# Substitutions in a nanobody against a cytochrome b6-f iron-sulfur subunit

A site that mixes tyrosines and aliphatic side chains with lysines and arginines poses a double problem. A binder must cover the nonpolar surface closely while leaving each hydroxyl and charge with a partner or with access to water. Here a nanobody faced such a site on the cytochrome b6-f complex iron-sulfur subunit from Erysipelotrichales. All structures and binding effects below were computed, not measured.

Target sequence, possibly one domain of the protein: MIKNRILATKELKLNCNQGKVIRYQGRLVAIYKDSQKRYFYFSPYCPHLKCVIEFNEKDQTWNCPCHGSIFDCYGHLVSGPSTKPLKRY

Starting nanobody: QVQLQESGGGLVQAGGSLRLSCTTSGRTSSILDVSWFRQAPGEEREFVGAIIPVIDDTDYADSVKGRFTISRDNAKNTFYLQMNSLKTEDTAVYYCAARVLRRRPSPGDLRYWGQGTQVTVSS

Computed backbone of the complex, before any changes:
């Protein structure tokens, strides 16, 4: 059965200062491209209760939508309730 | 675990072309990216370019942009660095390196490195 995912006809591009959570090898991974075009990979699960994080381009932060933890674009903890940074690959 | 092996280095005249190969083995399906670096004697290792298959992207250092191209042969688990319009400044040992999606993340960047291949560009 062919799913109507548009067969990935849209190209998703990662611009500088952007982060995305993507599916790779059956797993989710958070990926960030900085202004120097370097790539960083994180576990997308907030250490608090494992909600999947989202990237906020305006603030350049990873935000947990469940309980409001905030991490900087390199995964360092900015504010809780998480007490730990994002895990890196 | 992933192993990388570079090949294809050698001596080439300025203006010439050379293609390097980076053959991967082991758990190659978990590769997140492959990067090429180079190091000339007495200098620090320098980023050349990368291919990031998960987002279908490539990127290059300004010094090689337009002259070097990274590509991939999925069937052969091999990544290529095509080097055109070579300059004597491109003389270096070239390394490929990979990051992988491990079962458990680690506290830092962890790259698996090849042993390097010498490229010498003569005038």

Numbering runs sequentially along each chain and follows no antibody scheme. Every substitution was made in the nanobody, on the best design up to that point, called the current lead.

## Design 1: Asp33→Tyr, Pro105→Asp, Asp109→Trp

Asp33 in CDR1 lay against target Tyr41 and hydrogen-bonded to it. In CDR3, Pro105 rested on target Lys87, Arg88 and Tyr89, and Asp109 formed a salt bridge with that arginine. With all three replaced, predicted affinity was much lower, and the starting nanobody remained the current lead. No reliable binding geometry emerged, and the loss could not be assigned to any one substitution.

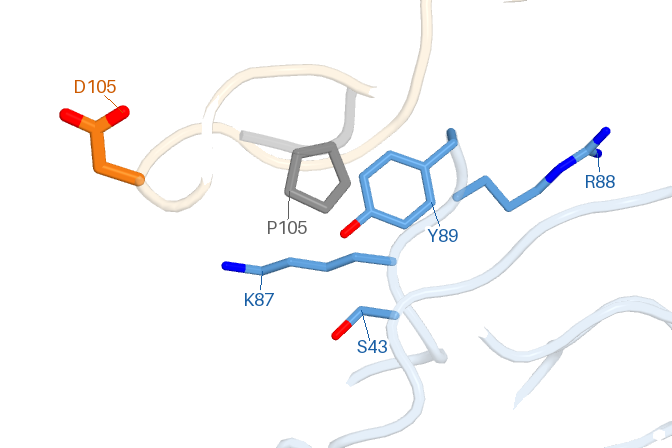
Pro105→Asp laid onto the earlier pose near target Ser43, Lys87, Arg88 and Tyr89, with the old side chain gray, the new one orange and target residues blue. Dashes in these pictures mark polar contacts in a single prediction; the text goes by what most predictions agree on, which may be fewer bonds.

## Design 2: Asp56→Asn

Asp56 in CDR2 had no persistent contact with the target. Exchanging its carboxylate for an amide was predicted to be neutral, and the change was not kept. Asn56 made a backbone hydrogen bond with target Lys13, which may have been worth little more than the bond to water it would displace.

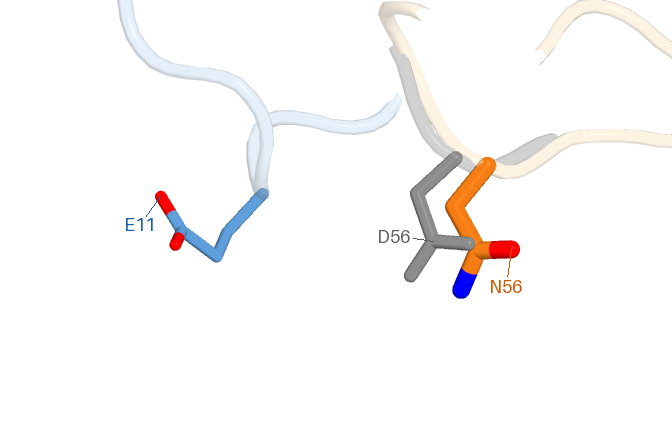
Asp56→Asn, shown with target Glu11.

## Design 3: Arg102→Pro

Arg102 in CDR3 made a backbone hydrogen bond with target Arg27. Proline left predicted affinity about the same, so the current lead stood. Pro102 preserved that bond and leaned on target Tyr89, but nanobody Ser106 lost its backbone bond to target Arg88. Gain and loss may have cancelled.

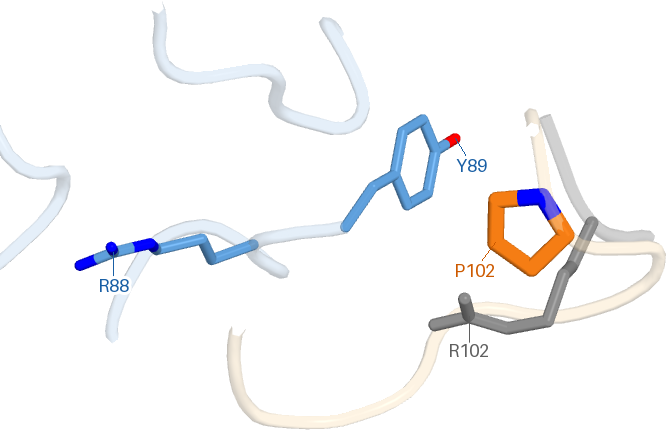
Arg102→Pro beside target Arg88 and Tyr89.

## Design 4: Leu110→Ile

Leu110 in CDR3 made no lasting contact with the target. Predicted affinity was higher with isoleucine, and this design became the current lead. Ile110 had no regular target partner either, so the contacts did not explain the gain. Branching nearer the backbone might have steadied the loop.

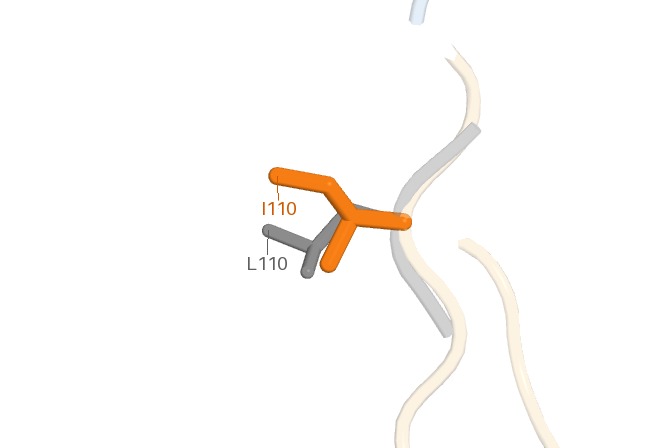
Leu110→Ile, with no target residue near enough to draw.

## Design 5: Ile31→Met, Asp33→Val, Ile55→Phe

Nanobody Ile31 in CDR1 had a backbone hydrogen bond with target Tyr24, Asp33 bonded to target Tyr41, and Ile55 in CDR2 sat against target Leu14 and Tyr39. The combination was predicted to be strongly deleterious and was dropped. The nanobody could no longer be placed with confidence. Valine cannot form aspartate's side-chain hydrogen bond, and phenylalanine may have crowded its neighbors, but neither effect was isolated.

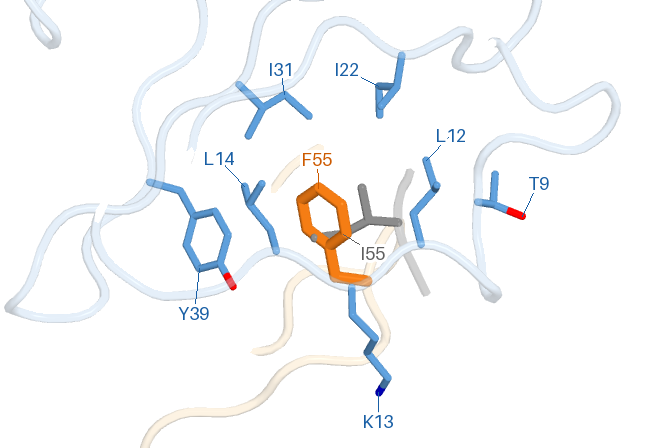
Ile55→Phe among target residues including Leu12, Leu14, Ile22, Ile31 and Tyr39.

## Design 6: Ile52→Ser, Val54→Trp, Ile55→Val

These CDR2 residues covered nonpolar surface: Ile52 met target Tyr39, Val54 met target Ile22 and Tyr24, and Ile55 met target Leu14 and Tyr39. Predicted affinity was lower, and the current lead was retained.

Ser52 only grazed target Tyr39 and Tyr41, Trp54 extended its reach to target Arg27 and Val29, and Val55 added target Ile31. The nanobody shifted, losing backbone hydrogen bonds with target Tyr24 and Arg27. Redistributing bulk within one loop probably disturbed the fit of the others.

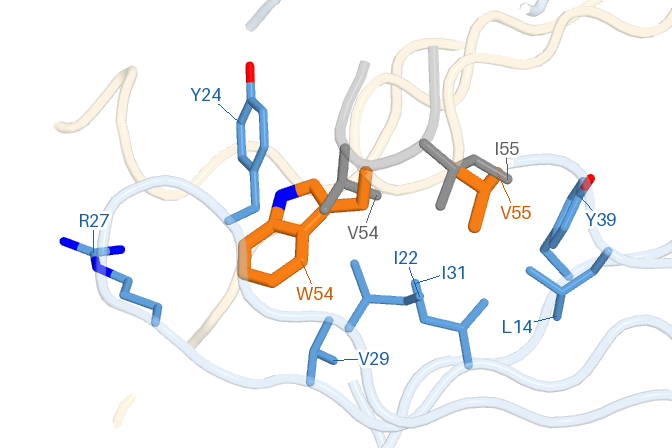
Val54→Trp and Ile55→Val with target Leu14, Ile22, Tyr24, Arg27, Val29, Ile31 and Tyr39.

## Design 7: Ser106→Asp

Ser106 in CDR3 was hydrogen-bonded to target Arg88, backbone to backbone. Aspartate was predicted to be deleterious and was not adopted. The bond survived, leaving no evident cause in the contacts. Although the new carboxylate was near an arginine, no salt bridge appeared.

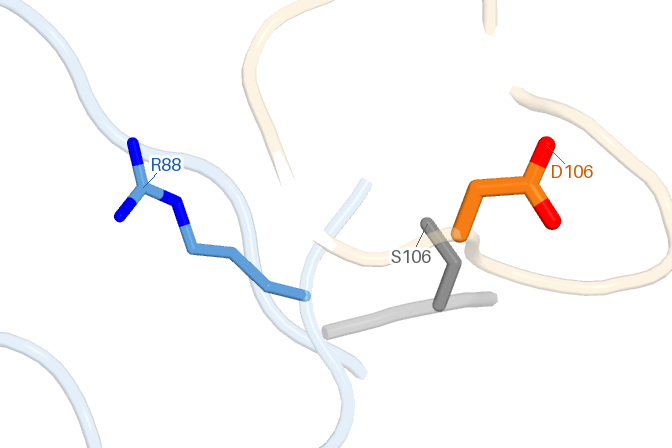
Ser106→Asp next to target Arg88.

## Design 8: Asp109→Glu

Asp109 formed a salt bridge with target Arg88. Lengthening it by a methylene group gave higher predicted affinity, and Glu109 joined Ile110 in the current lead. The bridge persisted, and nanobody Leu32 gained contact with target Tyr89. The longer side chain may have held the charge pair together while letting the surrounding surfaces settle closer.

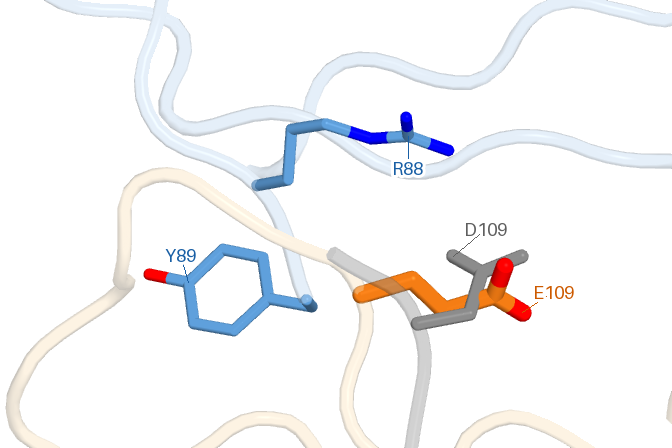
Asp109→Glu with target Arg88 and Tyr89.

## Design 9: Arg104→Thr

Arg104 in CDR3 only brushed target Tyr89. Threonine was predicted to be neutral and was not carried forward. Its contact was equally faint, suggesting that neither length nor positive charge mattered much here.

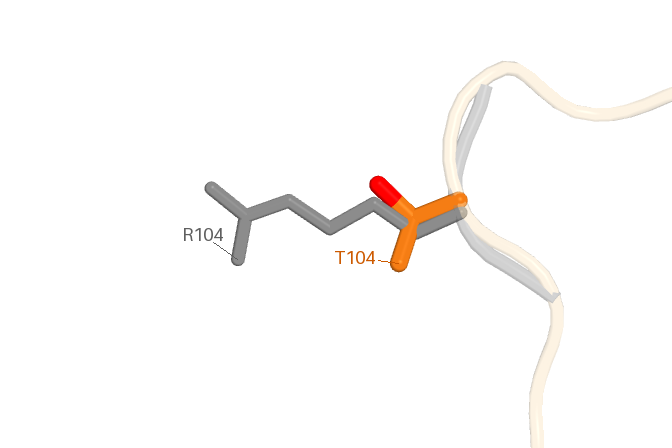
Arg104→Thr, with no target residue close enough to show.

## Design 10: Asp57→Trp

Asp57 in CDR2 formed a salt bridge with target Lys33 and a hydrogen bond with target Tyr39. With tryptophan, predicted affinity was essentially unchanged, and the current lead stayed in place. Trp57 gave up both polar interactions and lay against target Lys37 and Tyr39, while nanobody Leu32 lost target Tyr89. Newly buried surface plausibly offset these losses.

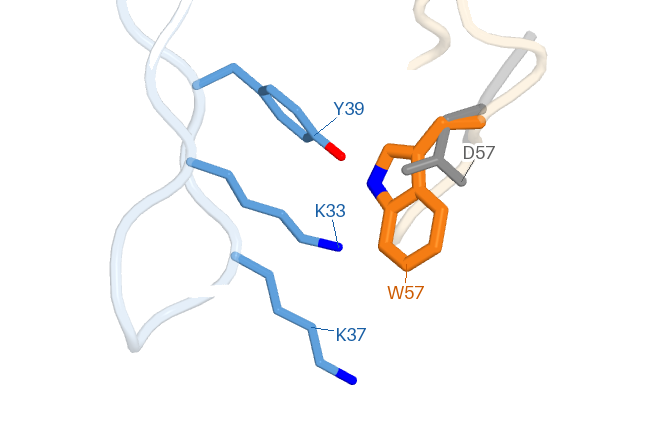
Asp57→Trp near target Lys33, Lys37 and Tyr39.

## Design 11: Arg99→Glu, Val100→Ile, Ser106→Thr

In CDR3, Arg99 hydrogen-bonded to the backbone of target Tyr39 and rested on target Tyr41. Val100 skimmed target Tyr89, and Ser106 paired with the backbone of target Arg88. Predicted affinity was far lower, and all three substitutions were discarded.

Ile100 and Thr106 kept the old contacts, but Glu99 retained only the one with target Tyr41. Nanobody Asp57 also lost its bond to target Tyr39, and new interactions with target Lys37 did not compensate. The charge reversal was a plausible cause, since a carboxylate cannot donate a hydrogen bond as arginine does, but it was never tested alone.

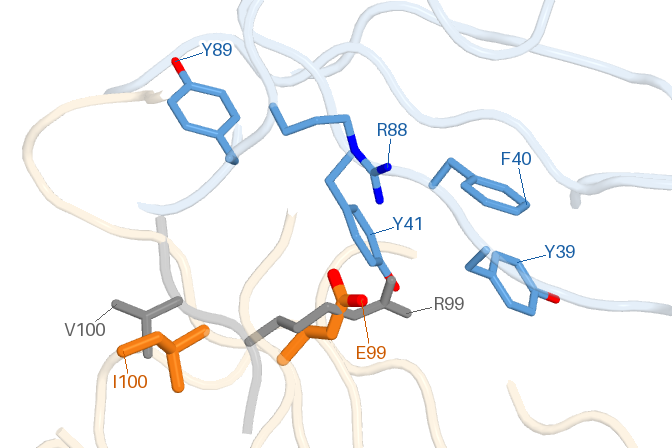
Arg99→Glu and Val100→Ile with target Tyr39, Phe40, Tyr41, Arg88 and Tyr89.

## Design 12: Pro105→Ile

In the current lead, Pro105 nestled against target Ser43, Lys87 and Tyr89. Isoleucine was predicted to be severely deleterious, so proline stayed. Ile105 touched target Lys87, Arg88 and Tyr89, but nanobody Arg102 and Ser106 both lost hydrogen bonds to the backbone of target Arg88. Proline's ring restricts the main chain and probably held these neighbors in position.

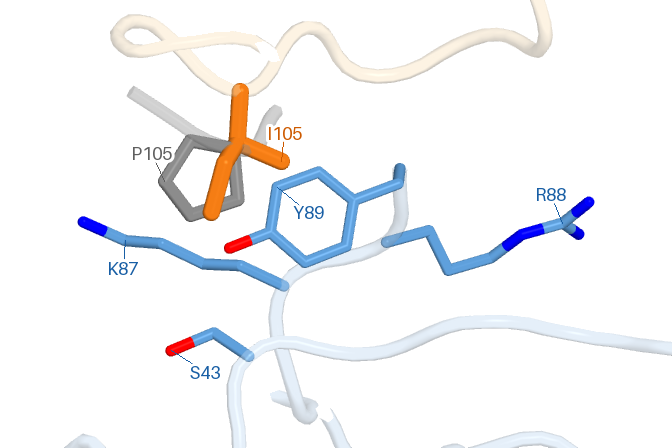
Pro105→Ile beside target Ser43, Lys87, Arg88 and Tyr89.

## Design 13: Ser29→Asp, Asp33→Tyr, Ser106→Thr

Ser29 in CDR1 lightly touched target Tyr24 and Gln25, Asp33 bonded to target Tyr41, and Ser106 bonded to the backbone of target Arg88. The design had much lower predicted affinity and was set aside. Its placement was too uncertain for contacts to be read. As in designs 1 and 5, Asp33 had been replaced, which implicated that position without proving it responsible.

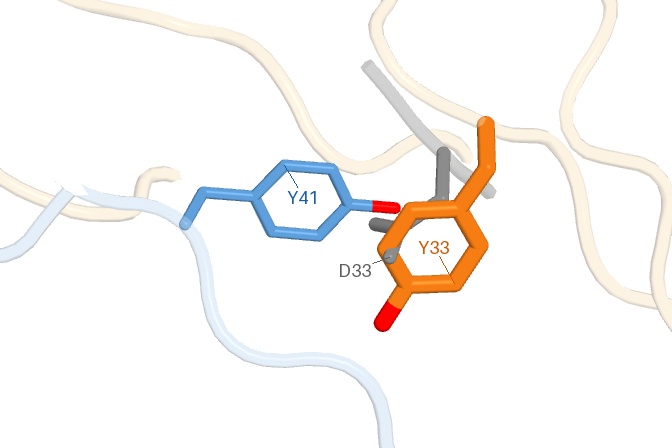
Asp33→Tyr with target Tyr41.

## Design 14: Ile31→Leu, Val54→Trp, Glu109→Tyr

Nanobody Ile31 made a backbone hydrogen bond with target Tyr24, Val54 covered target Ile22 and Tyr24, and Glu109 paired with target Arg88. Together the substitutions were predicted to be deleterious, and none was kept.

Leu31 preserved the backbone bond, and Trp54 added target Val29. Tyr109 traded the salt bridge for contact with target Tyr41 and Tyr89, including a hydrogen bond to the latter's backbone. Meanwhile, nanobody Leu32 and Leu101 lost target Tyr89, and Leu101 also lost target Val29. The large rings may have won their contacts at the expense of existing ones.

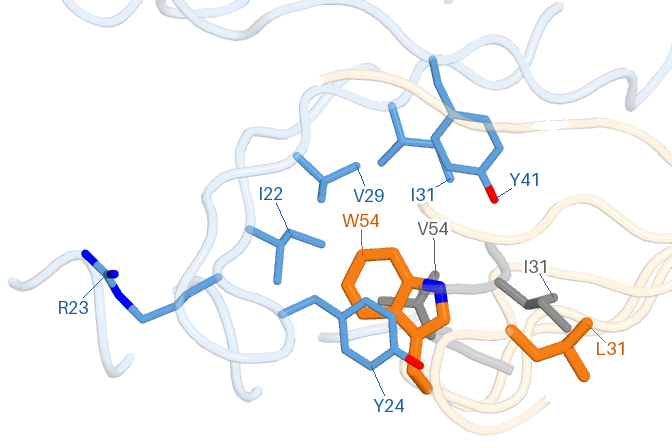
Val54→Trp and Ile31→Leu with target Ile22, Arg23, Tyr24, Val29, Ile31 and Tyr41.

## Design 15: Pro105→Trp

Pro105, lying against target Ser43, Lys87 and Tyr89, was exchanged for the largest side chain. Predicted affinity was lower, and the current lead held. Trp105 spread further, onto target Val29, Tyr41, Phe42 and Arg88, yet nanobody Arg102 and Ser106 lost the same hydrogen bonds as with isoleucine. Broader coverage perhaps repaid part of the cost of losing proline.

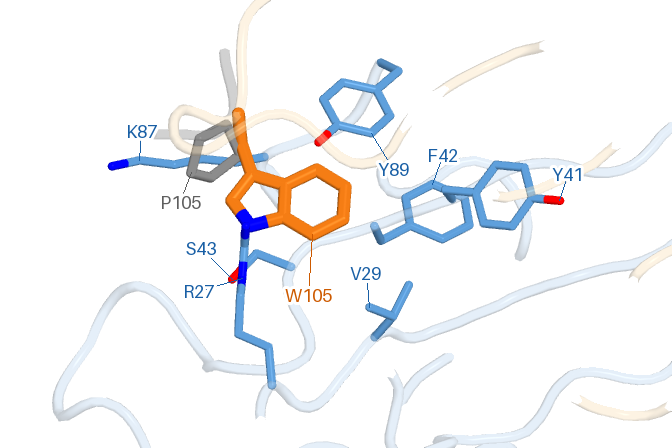
Pro105→Trp among target Arg27, Val29, Tyr41, Phe42, Ser43, Lys87 and Tyr89.

## Design 16: Val54→Ile, Asp56→Asn, Gly108→Glu

Val54 rested on target Ile22 and Tyr24, Asp56 had no stable target partner, and Gly108 in CDR3 scarcely reached target Arg88. The combination was predicted to be beneficial and became the current lead.

Ile54 kept valine's partners, perhaps filling the space more snugly. Asn56 lay against target Glu11 and hydrogen-bonded to it, where aspartate would have met a like charge. Glu108 remained marginal to target Arg88. No substitution could be credited individually, and Asp56→Asn alone had been predicted to be neutral in the starting nanobody.

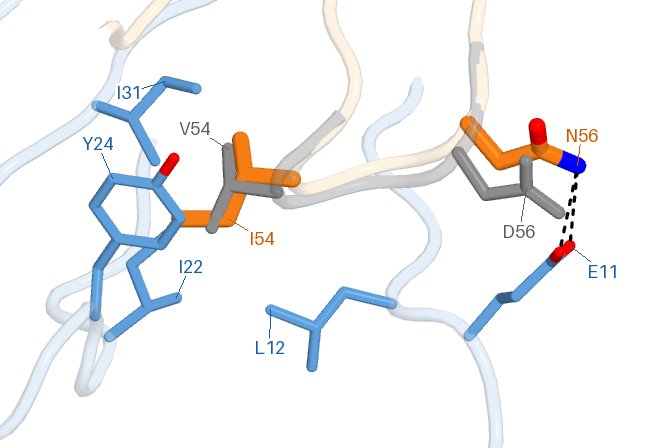
Val54→Ile and Asp56→Asn with target Glu11, Leu12, Ile22, Tyr24 and Ile31.

## Design 17: Arg103→Asp

Arg103 in CDR3 made a backbone hydrogen bond with target Arg27. Reversing its charge was predicted to be neutral, and arginine was retained. Asp103 made the same bond, probably because a main-chain interaction depends little on the side chain's charge.

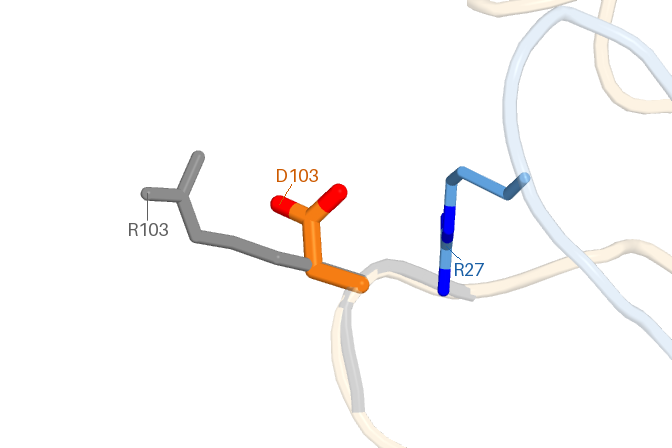
Arg103→Asp beside target Arg27.

## The substitutions carried forward

Design 16 was the best overall, with much higher predicted affinity than the starting nanobody. It carried Val54→Ile, Asp56→Asn, Gly108→Glu, Asp109→Glu and Leu110→Ile, and its interface was modelled with confidence.

Final nanobody: QVQLQESGGGLVQAGGSLRLSCTTSGRTSSILDVSWFRQAPGEEREFVGAIIPIINDTDYADSVKGRFTISRDNAKNTFYLQMNSLKTEDTAVYYCAARVLRRRPSPEEIRYWGQGTQVTVSS

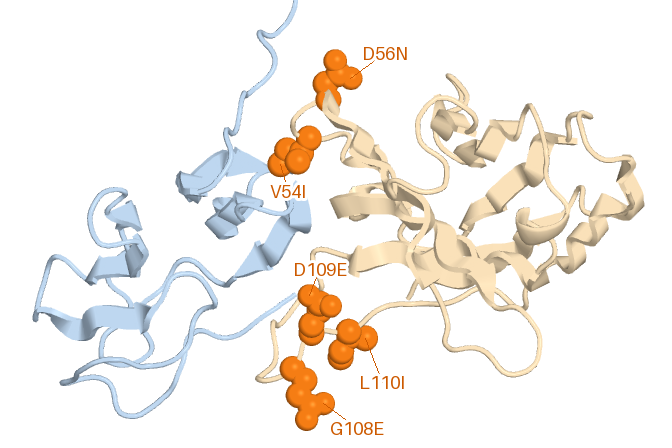
The final complex, with the target pale blue, the nanobody pale orange and side chains that differ from the start as orange spheres.

## What this target wants from a binder

The predictions favored medium-sized aliphatic side chains over the target's nonpolar surface, supplied by nanobody Leu32, Ile52, Ile54, Ile55 and Leu101. Among these sat Asp33, bonded to target Tyr41, and Arg99, bonded to the backbone of target Tyr39. Both appeared worth preserving, although neither was changed alone.

In CDR3, the predictions favored proline at 105, serine at 106, glutamate at 109 and isoleucine at 110. Loop shape may have been the common factor, because Ile110 helped without steady target contact, and the Glu109 salt bridge was not among the final design's contacts. Nanobody positions 56, 57, 102, 103 and 104 each tolerated the single substitution tried.

The predictions argued against replacing Pro105 or putting aspartate at 106 and, less certainly, against tryptophan at 54 or an aromatic residue at 109. They favored modest adjustments that preserved the existing packing and backbone hydrogen bonds over large side chains that simply reached more of the target.